# Nanobody substitutions at the helical face of HPr

The surface this nanobody covers on the phosphocarrier protein HPr, from Enterocloster, consists of two helical stretches and the loops beside them. One stretch follows a histidine-bearing loop and displays an arginine, alanines and methionines. The other offers a largely hydrophobic patch of valine, isoleucine and leucine.

Target sequence: MLEERFVLKDSMGLHARPAAQLMMALKDIQSAVTISGNGEQVDGKDVIQILSLGCVQGDQITFTAEGPDEEKAMEAVRRVMKELDC

Starting nanobody: QVQLVESGGGLVQAGGSLRLSCAASGFPSDDYITAWYRQAPGKEREWVAAIDSSGEHIRYADSVKGRFTISRDNAKNTVYLQMNSLKPEDTAVYYCNVLIMLPGGRPAEYWGQGTQVTVSA

All structures and outcomes here are computed, from predicted complexes assessed at their interface, and none is measured. Numbering runs sequentially along each chain and follows no antibody scheme. Substitutions are always in the binder, and each variant is built on the running best, initially the starting design.

## 1. E109N

Binder E109, in CDR3, hydrogen-bonds to target H15 and the backbone of A16 and R17, and rests against those residues. With E109N, the binder is expected to bind far less tightly, and no reliable pose emerges. A carboxylate suits the exposed backbone NH groups at the start of a helix, and the shorter, neutral asparagine probably cannot take over that job.

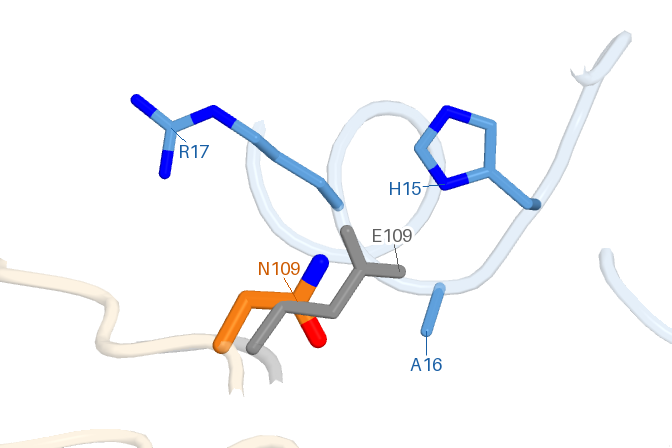
E109N beside target H15, A16 and R17, with the old side chain gray, the new one orange and target residues blue. Each close-up shows one of several predicted models, with close polar atoms joined by dashes; the text counts only contacts that most of the models share.

## 2. I33L+I51P

Binder I33, in CDR1, packs against target V47 and I48, while binder I51, in CDR2, only grazes I48. For binding to the target, I33L+I51P is predicted to be severely detrimental. The model cannot place the binder confidently. Proline may distort the strand leading into CDR2, or leucine may fit the hydrophobic patch poorly, and the pair leaves both possibilities open.

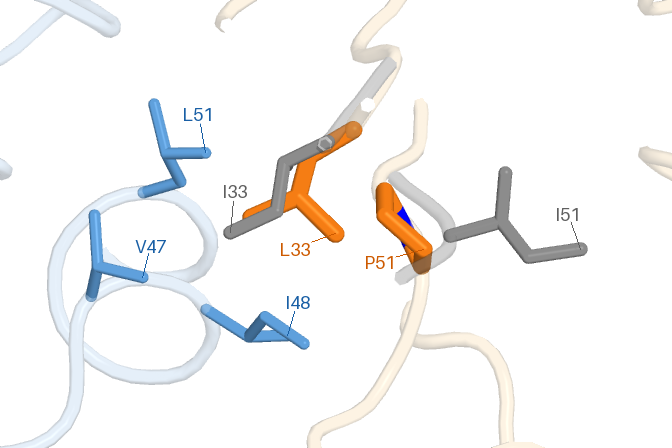
I33L+I51P with target V47, I48 and L51.

## 3. N97I

Binder N97, at the base of CDR3, makes only glancing contact with target H15 and A16. The short version for N97I: likely much worse binding. With no dependable pose, the cause is uncertain, but a branched, nonpolar side chain may sit badly so close to the target's polar backbone.

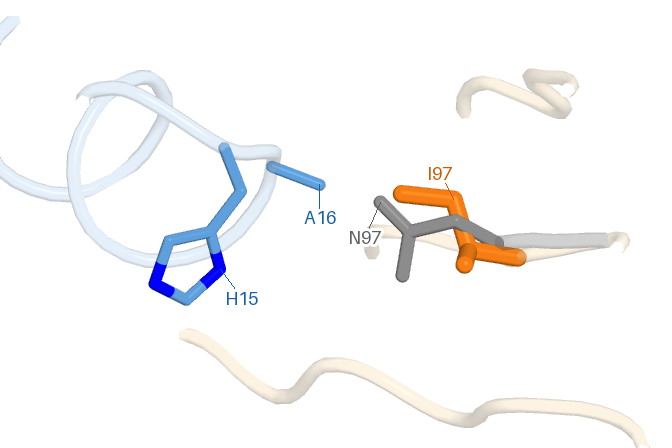
N97I laid onto the earlier design's pose, near target H15 and A16.

## 4. R59L

Binder R59, in CDR2, lies across target I48, Q49 and S52 and hydrogen-bonds to S52. Carrying R59L, the binder is predicted to bind far worse than the running best, and its placement becomes uncertain. Leucine presumably lacks both the reach and the polar tip for this edge of the hydrophobic patch.

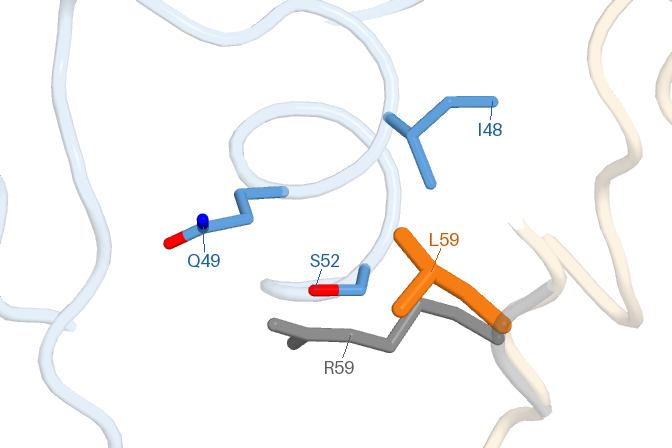
R59L overlaid on the earlier design's pose, with target I48, Q49 and S52.

## 5. D52L+L99S

Binder D52, in CDR2, touches target I48, and binder L99, in CDR3, contacts target A16, A20 and V47. So here's the deal with the D52L+L99S variant: it is expected to bind the target much worse. No trustworthy pose results. Losing the aspartate could unsettle CDR2, or serine could bury an unpaired hydroxyl among nonpolar groups, but neither substitution is tested alone.

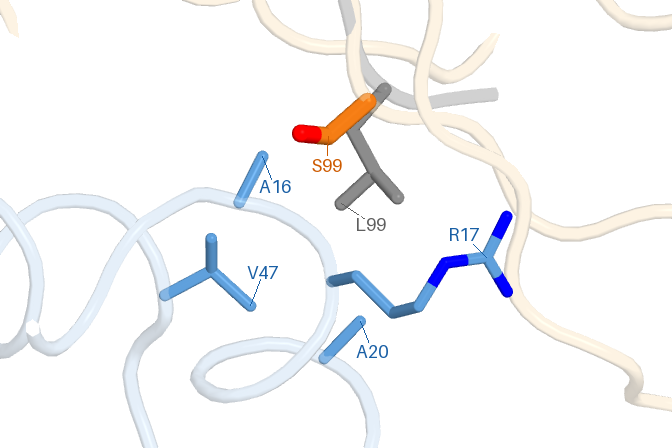
L99S placed on the earlier design's pose, among target A16, R17, A20 and V47.

## 6. A50T

Binder A50, in CDR2, just brushes target I48 and L51. Carrying A50T, the binder should attach to the target less firmly, according to the prediction. T50 packs against I48, and binder N97 gains a hydrogen bond to the target A16 backbone, but binder I33 loses target V47. The extra bulk may nudge the hydrophobic surfaces out of register.

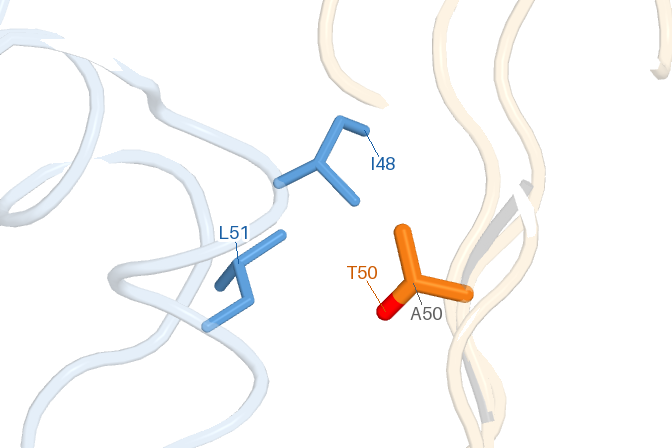
A50T next to target I48 and L51.

## 7. P107F+A108P

In CDR3, binder P107 rests on target A20 and hydrogen-bonds through its backbone to R17, which binder A108 barely reaches. With P107F+A108P, the binder is expected to bind about as tightly as before, so the starting design stays.

F107 spreads over target A20, Q21 and M24 without that hydrogen bond, and P108 makes no lasting contact. Binder L99 trades target A20 for R17, binder M101 loses M24, and binder E109 stops packing on A16. The gains and losses seem to cancel.

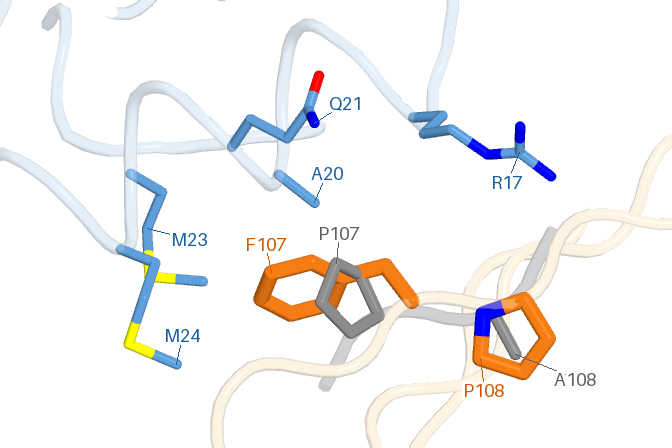
P107F+A108P with target R17, A20, Q21, M23 and M24.

## 8. I51A+N97I

Binder I51 lightly touches target I48, and binder N97 lightly touches target H15 and A16. For binding to the target, I51A+N97I is predicted to be detrimental. The pose is again unreliable. N97I fares badly on its own and could account for this, though the smaller drop here is thin evidence that I51A helps.

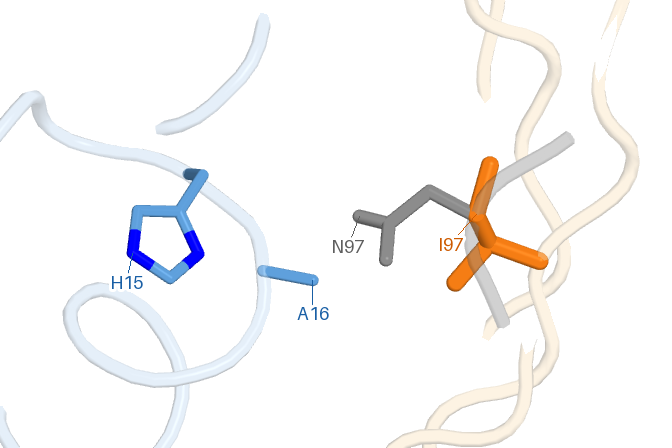
N97I beside target H15 and A16.

## 9. M101F+P107L

Binder M101, in CDR3, contacts target M24, while binder P107 has its contact with A20 and its backbone bond to R17. The short version for M101F+P107L: likely no real change, and neither is kept.

F101 covers target A20, M23 and M24, L107 touches A20 and M24, and binder L99 picks up R17. However, the backbone bond from position 107 disappears, and binder E109 loses its bonds to the target's A16 and R17 backbone and its packing on A16. Added hydrophobic contact may be offset by weaker polar anchoring.

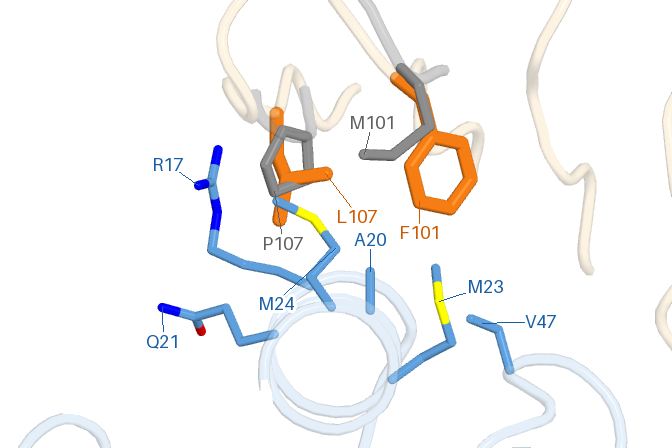
M101F+P107L with target R17, A20, Q21, M23, M24 and V47.

## 10. E56T+H57S

In CDR2, binder E56 has no consistent target contact and binder H57 only skims target I48. Carrying E56T+H57S, the binder is predicted to bind better than the running best, and it takes that place.

T56 still has no steady partner and S57 still skims I48, so the contacts don't explain the gain. Removing a negative charge near target D46 or easing the loop's shape might help, but neither substitution can be credited separately.

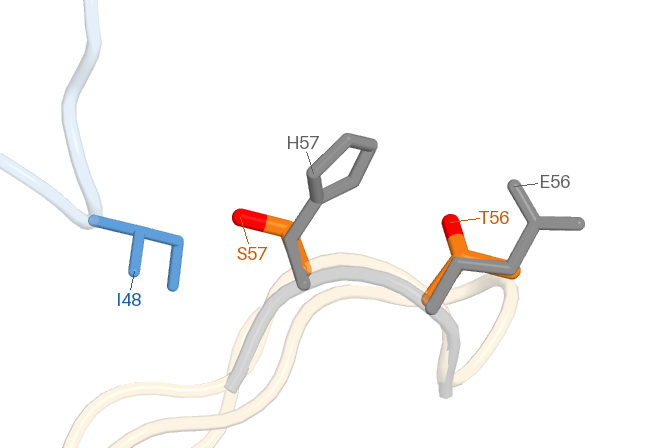
E56T+H57S near target I48.

## 11. L99G+P107I

In the running best, binder L99 packs against target A16 and A20, and binder P107 against A20. So here's the deal with the L99G+P107I variant: it is expected to bind the target better, and both substitutions carry forward.

G99 hardly touches target A16, while I107 lies against R17 and A20. Binder I33 now reaches target A16, binder A35 reaches L51, and binder A50 settles on I48. Binder R59 loses its bond to target S52, and the packing of binder M101 on M24 and E109 on A16 also goes. Removing the leucine may let the binder's central sheet sit closer while isoleucine covers the helix, though the two effects aren't separated.

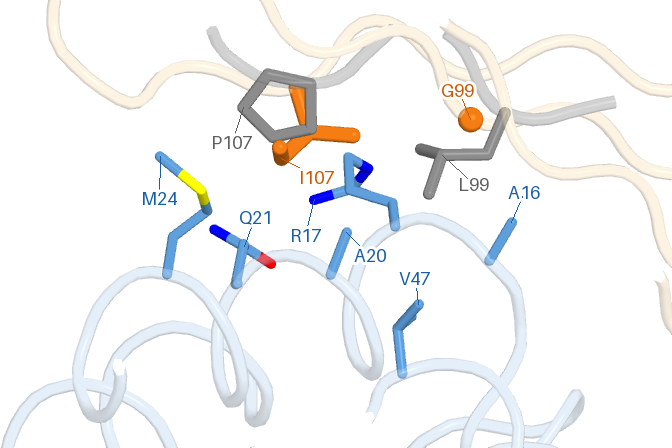
L99G+P107I with target A16, R17, A20, Q21, M24 and V47.

## 12. G105Q

Binder G105, in CDR3, sits at the fringe of target M24. Carrying G105Q, the binder is predicted to attach with about equal firmness, so glycine stays. Q105 packs against M24, and binder R59 regains its bond to target S52. A flexible polar side chain at the rim probably buries too little surface to matter.

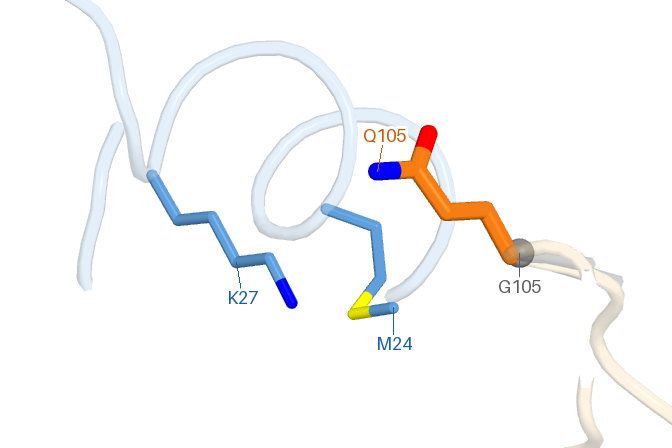
G105Q beside target M24 and K27.

## 13. R59Y

Binder R59 currently lies along target I48, Q49 and S52 without a hydrogen bond. With R59Y, the binder is expected to bind less tightly.

Y59 keeps those contacts and adds a hydrogen bond to Q49, but binder A35 loses target L51 and binder N97 stops packing on A16. The rigid ring may shift the binder's seating. Together with R59L, this suggests that arginine's long, flexible chain and charged tip suit the site.

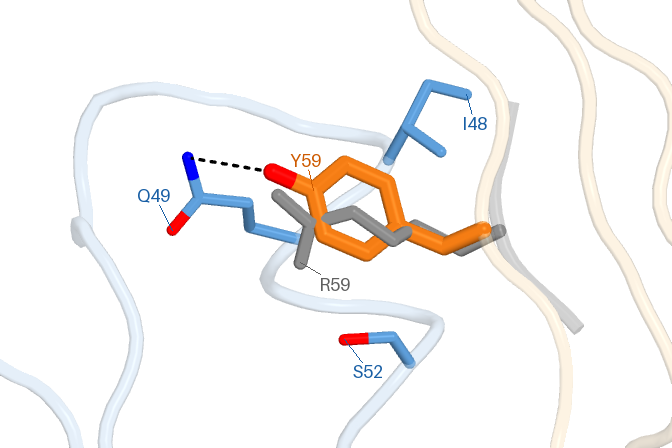
R59Y against target I48, Q49 and S52.

## 14. A50S+E109T

Binder A50 now packs against target I48 and L51. Binder E109 hydrogen-bonds to target H15 and the A16 and R17 backbone, packs on H15 and R17, and forms a salt bridge with R17. For binding to the target, A50S+E109T is predicted to be highly detrimental, leaving no convincing pose. Given E109N, losing the carboxylate is the main suspect, although a serine hydroxyl against the hydrophobic patch could also hurt.

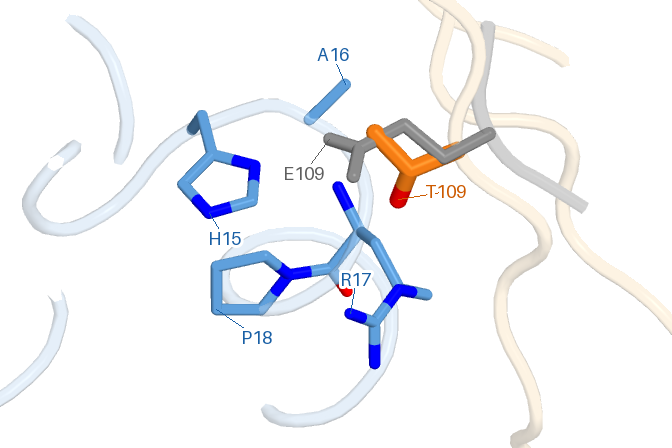
E109T superimposed on the earlier design's pose, with target H15, A16, R17 and P18.

## 15. N97S+G99P

In the running best, binder N97 packs against target A16 and hydrogen-bonds to its backbone, while binder G99 scarcely touches it. The short version for N97S+G99P: likely far worse binding.

S97 loses the bond and barely reaches A16, which P99 now contacts. Binder Y37 bonds to the A16 backbone instead, and binder R59 and M101 recover their bond to target S52 and contact with M24, respectively. But binder I33 loses target A16, and binder A35 and A50 lose L51. Serine may be too short, or proline may prop the surfaces apart.

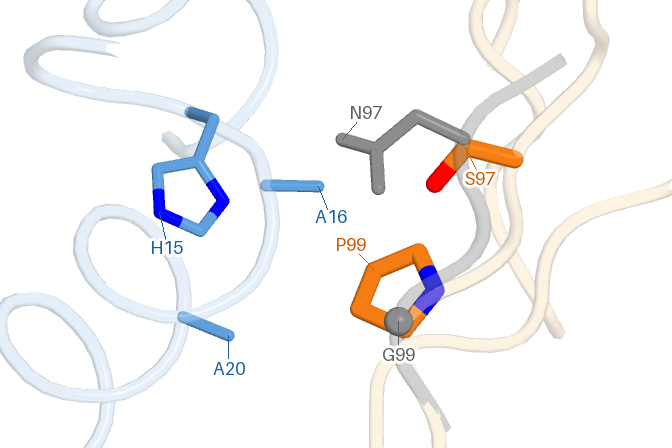
N97S+G99P with target H15, A16 and A20.

## 16. N97Y+V98M

Binder N97 has its backbone bond and packing at target A16, which neighboring V98 only grazes. Carrying N97Y+V98M, the binder is predicted to bind much worse than the running best.

Y97 touches A16 without the bond, and M98 makes no steady contact. Binder S57 gains a hydrogen bond to target D46 and binder M101 packs on M23 and M24, but binder I33, A35 and Y37 lose target A16, L51 and H15, respectively. Tyrosine may be too large for this central spot, although V98M could contribute.

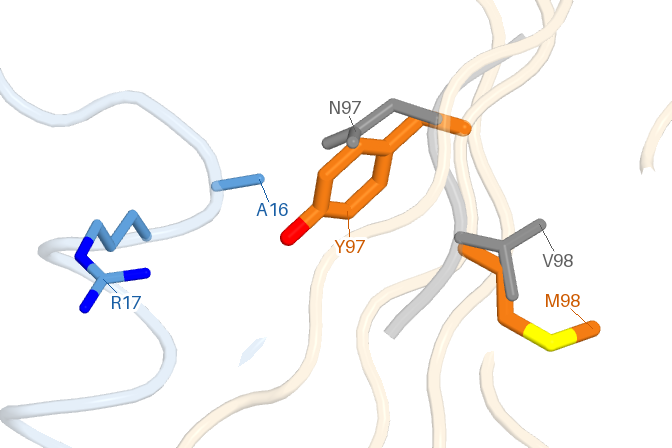
N97Y+V98M near target A16 and R17, with the old binder laid onto the new pose.

## 17. M101F

Binder M101 now only brushes target A20, M23 and M24. So here's the deal with the M101F variant: it is expected to bind the target better, and it becomes the running best.

F101 packs against those same residues, and binder R59 bonds to target S52 again, though binder E109 loses its salt bridge to R17. A broad ring plausibly suits this shallow alanine and methionine surface. Unlike in variant 9, E109 keeps its backbone bonds, which may be why phenylalanine pays off here.

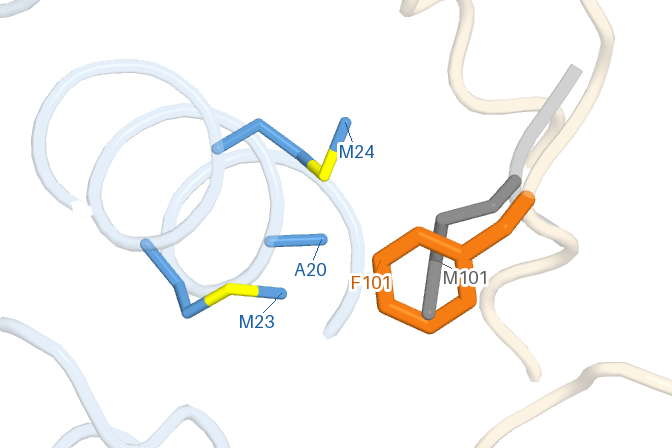
M101F against target A20, M23 and M24.

## 18. F101A

Binder F101 covers target A20, M23 and M24. Carrying F101A, the binder is expected to attach less firmly. A101 makes no persistent contact with the target, which supports the idea that the ring's hydrophobic coverage is what helps.

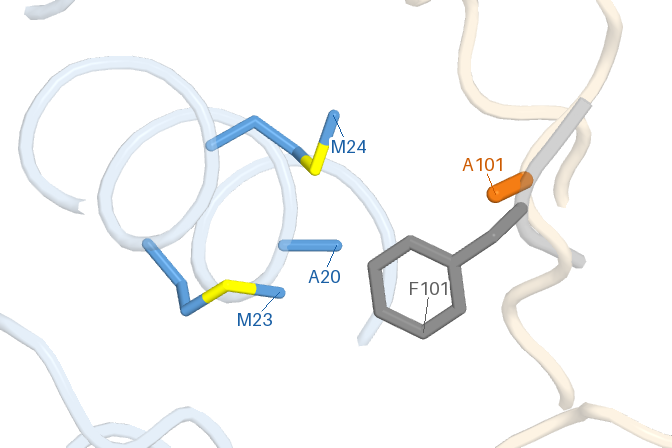
F101A with target A20, M23 and M24.

## 19. S57W+I107E

Binder S57 now rests against target I48, and binder I107 against target R17 and A20. With S57W+I107E, the binder is expected to bind far less tightly, and no confident placement is found. Tryptophan may crowd I48, or glutamate may be poorly suited to covering A20 despite the nearby arginine. Either could be responsible.

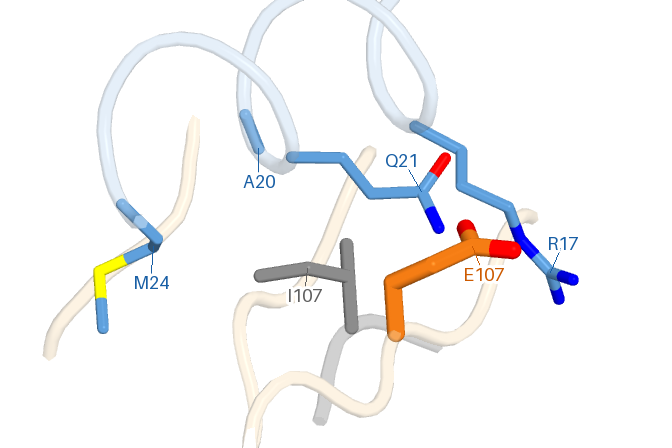
I107E set onto the earlier design's pose, with target R17, A20, Q21 and M24.

## The best design and what this target wants

The overall best is variant 17, which carries E56T+H57S+L99G+M101F+P107I. It has a confidently modelled interface and is predicted to bind far better than the starting design.

Final nanobody: QVQLVESGGGLVQAGGSLRLSCAASGFPSDDYITAWYRQAPGKEREWVAAIDSSGTSIRYADSVKGRFTISRDNAKNTVYLQMNSLKPEDTAVYYCNVGIFLPGGRIAEYWGQGTQVTVSA

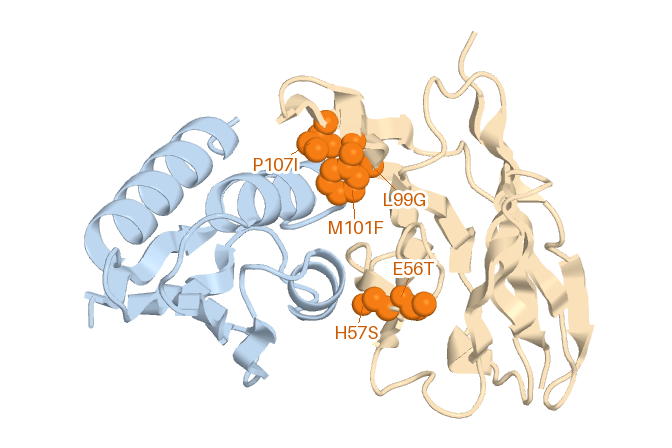
The whole final complex, with the target pale blue, the binder pale orange and side chains that differ from the start as orange spheres.

At target H15, A16 and R17, the predictions favor precise polar anchoring. Binder E109 supplies a carboxylate and N97 a compact amide, and every variant replacing either fares worse. The binder's framework residues Y37, R45 and W111 cover the adjoining target M12 and H15, though they are never varied.

At target V47, I48 and L51, the predictions favor a close nonpolar fit from binder I33, A35, W47 and a small A50. Binder D52 and S57 flank target I48, and arginine is preferred at binder position 59, where it reaches target Q49 and S52.

From target R17 to M24, the predictions favor hydrophobic cover, with an aromatic ring at binder position 101 and I107 paired with G99. T56+S57 is likewise supported only as a pair.

The modelled results argue against shortening or neutralizing binder E109, adding bulk at 50 or 97, replacing R59 with leucine or tyrosine, and trimming F101 to alanine. They also warn against judging a substitution by its new contacts alone, since a local gain often comes with lost contact elsewhere.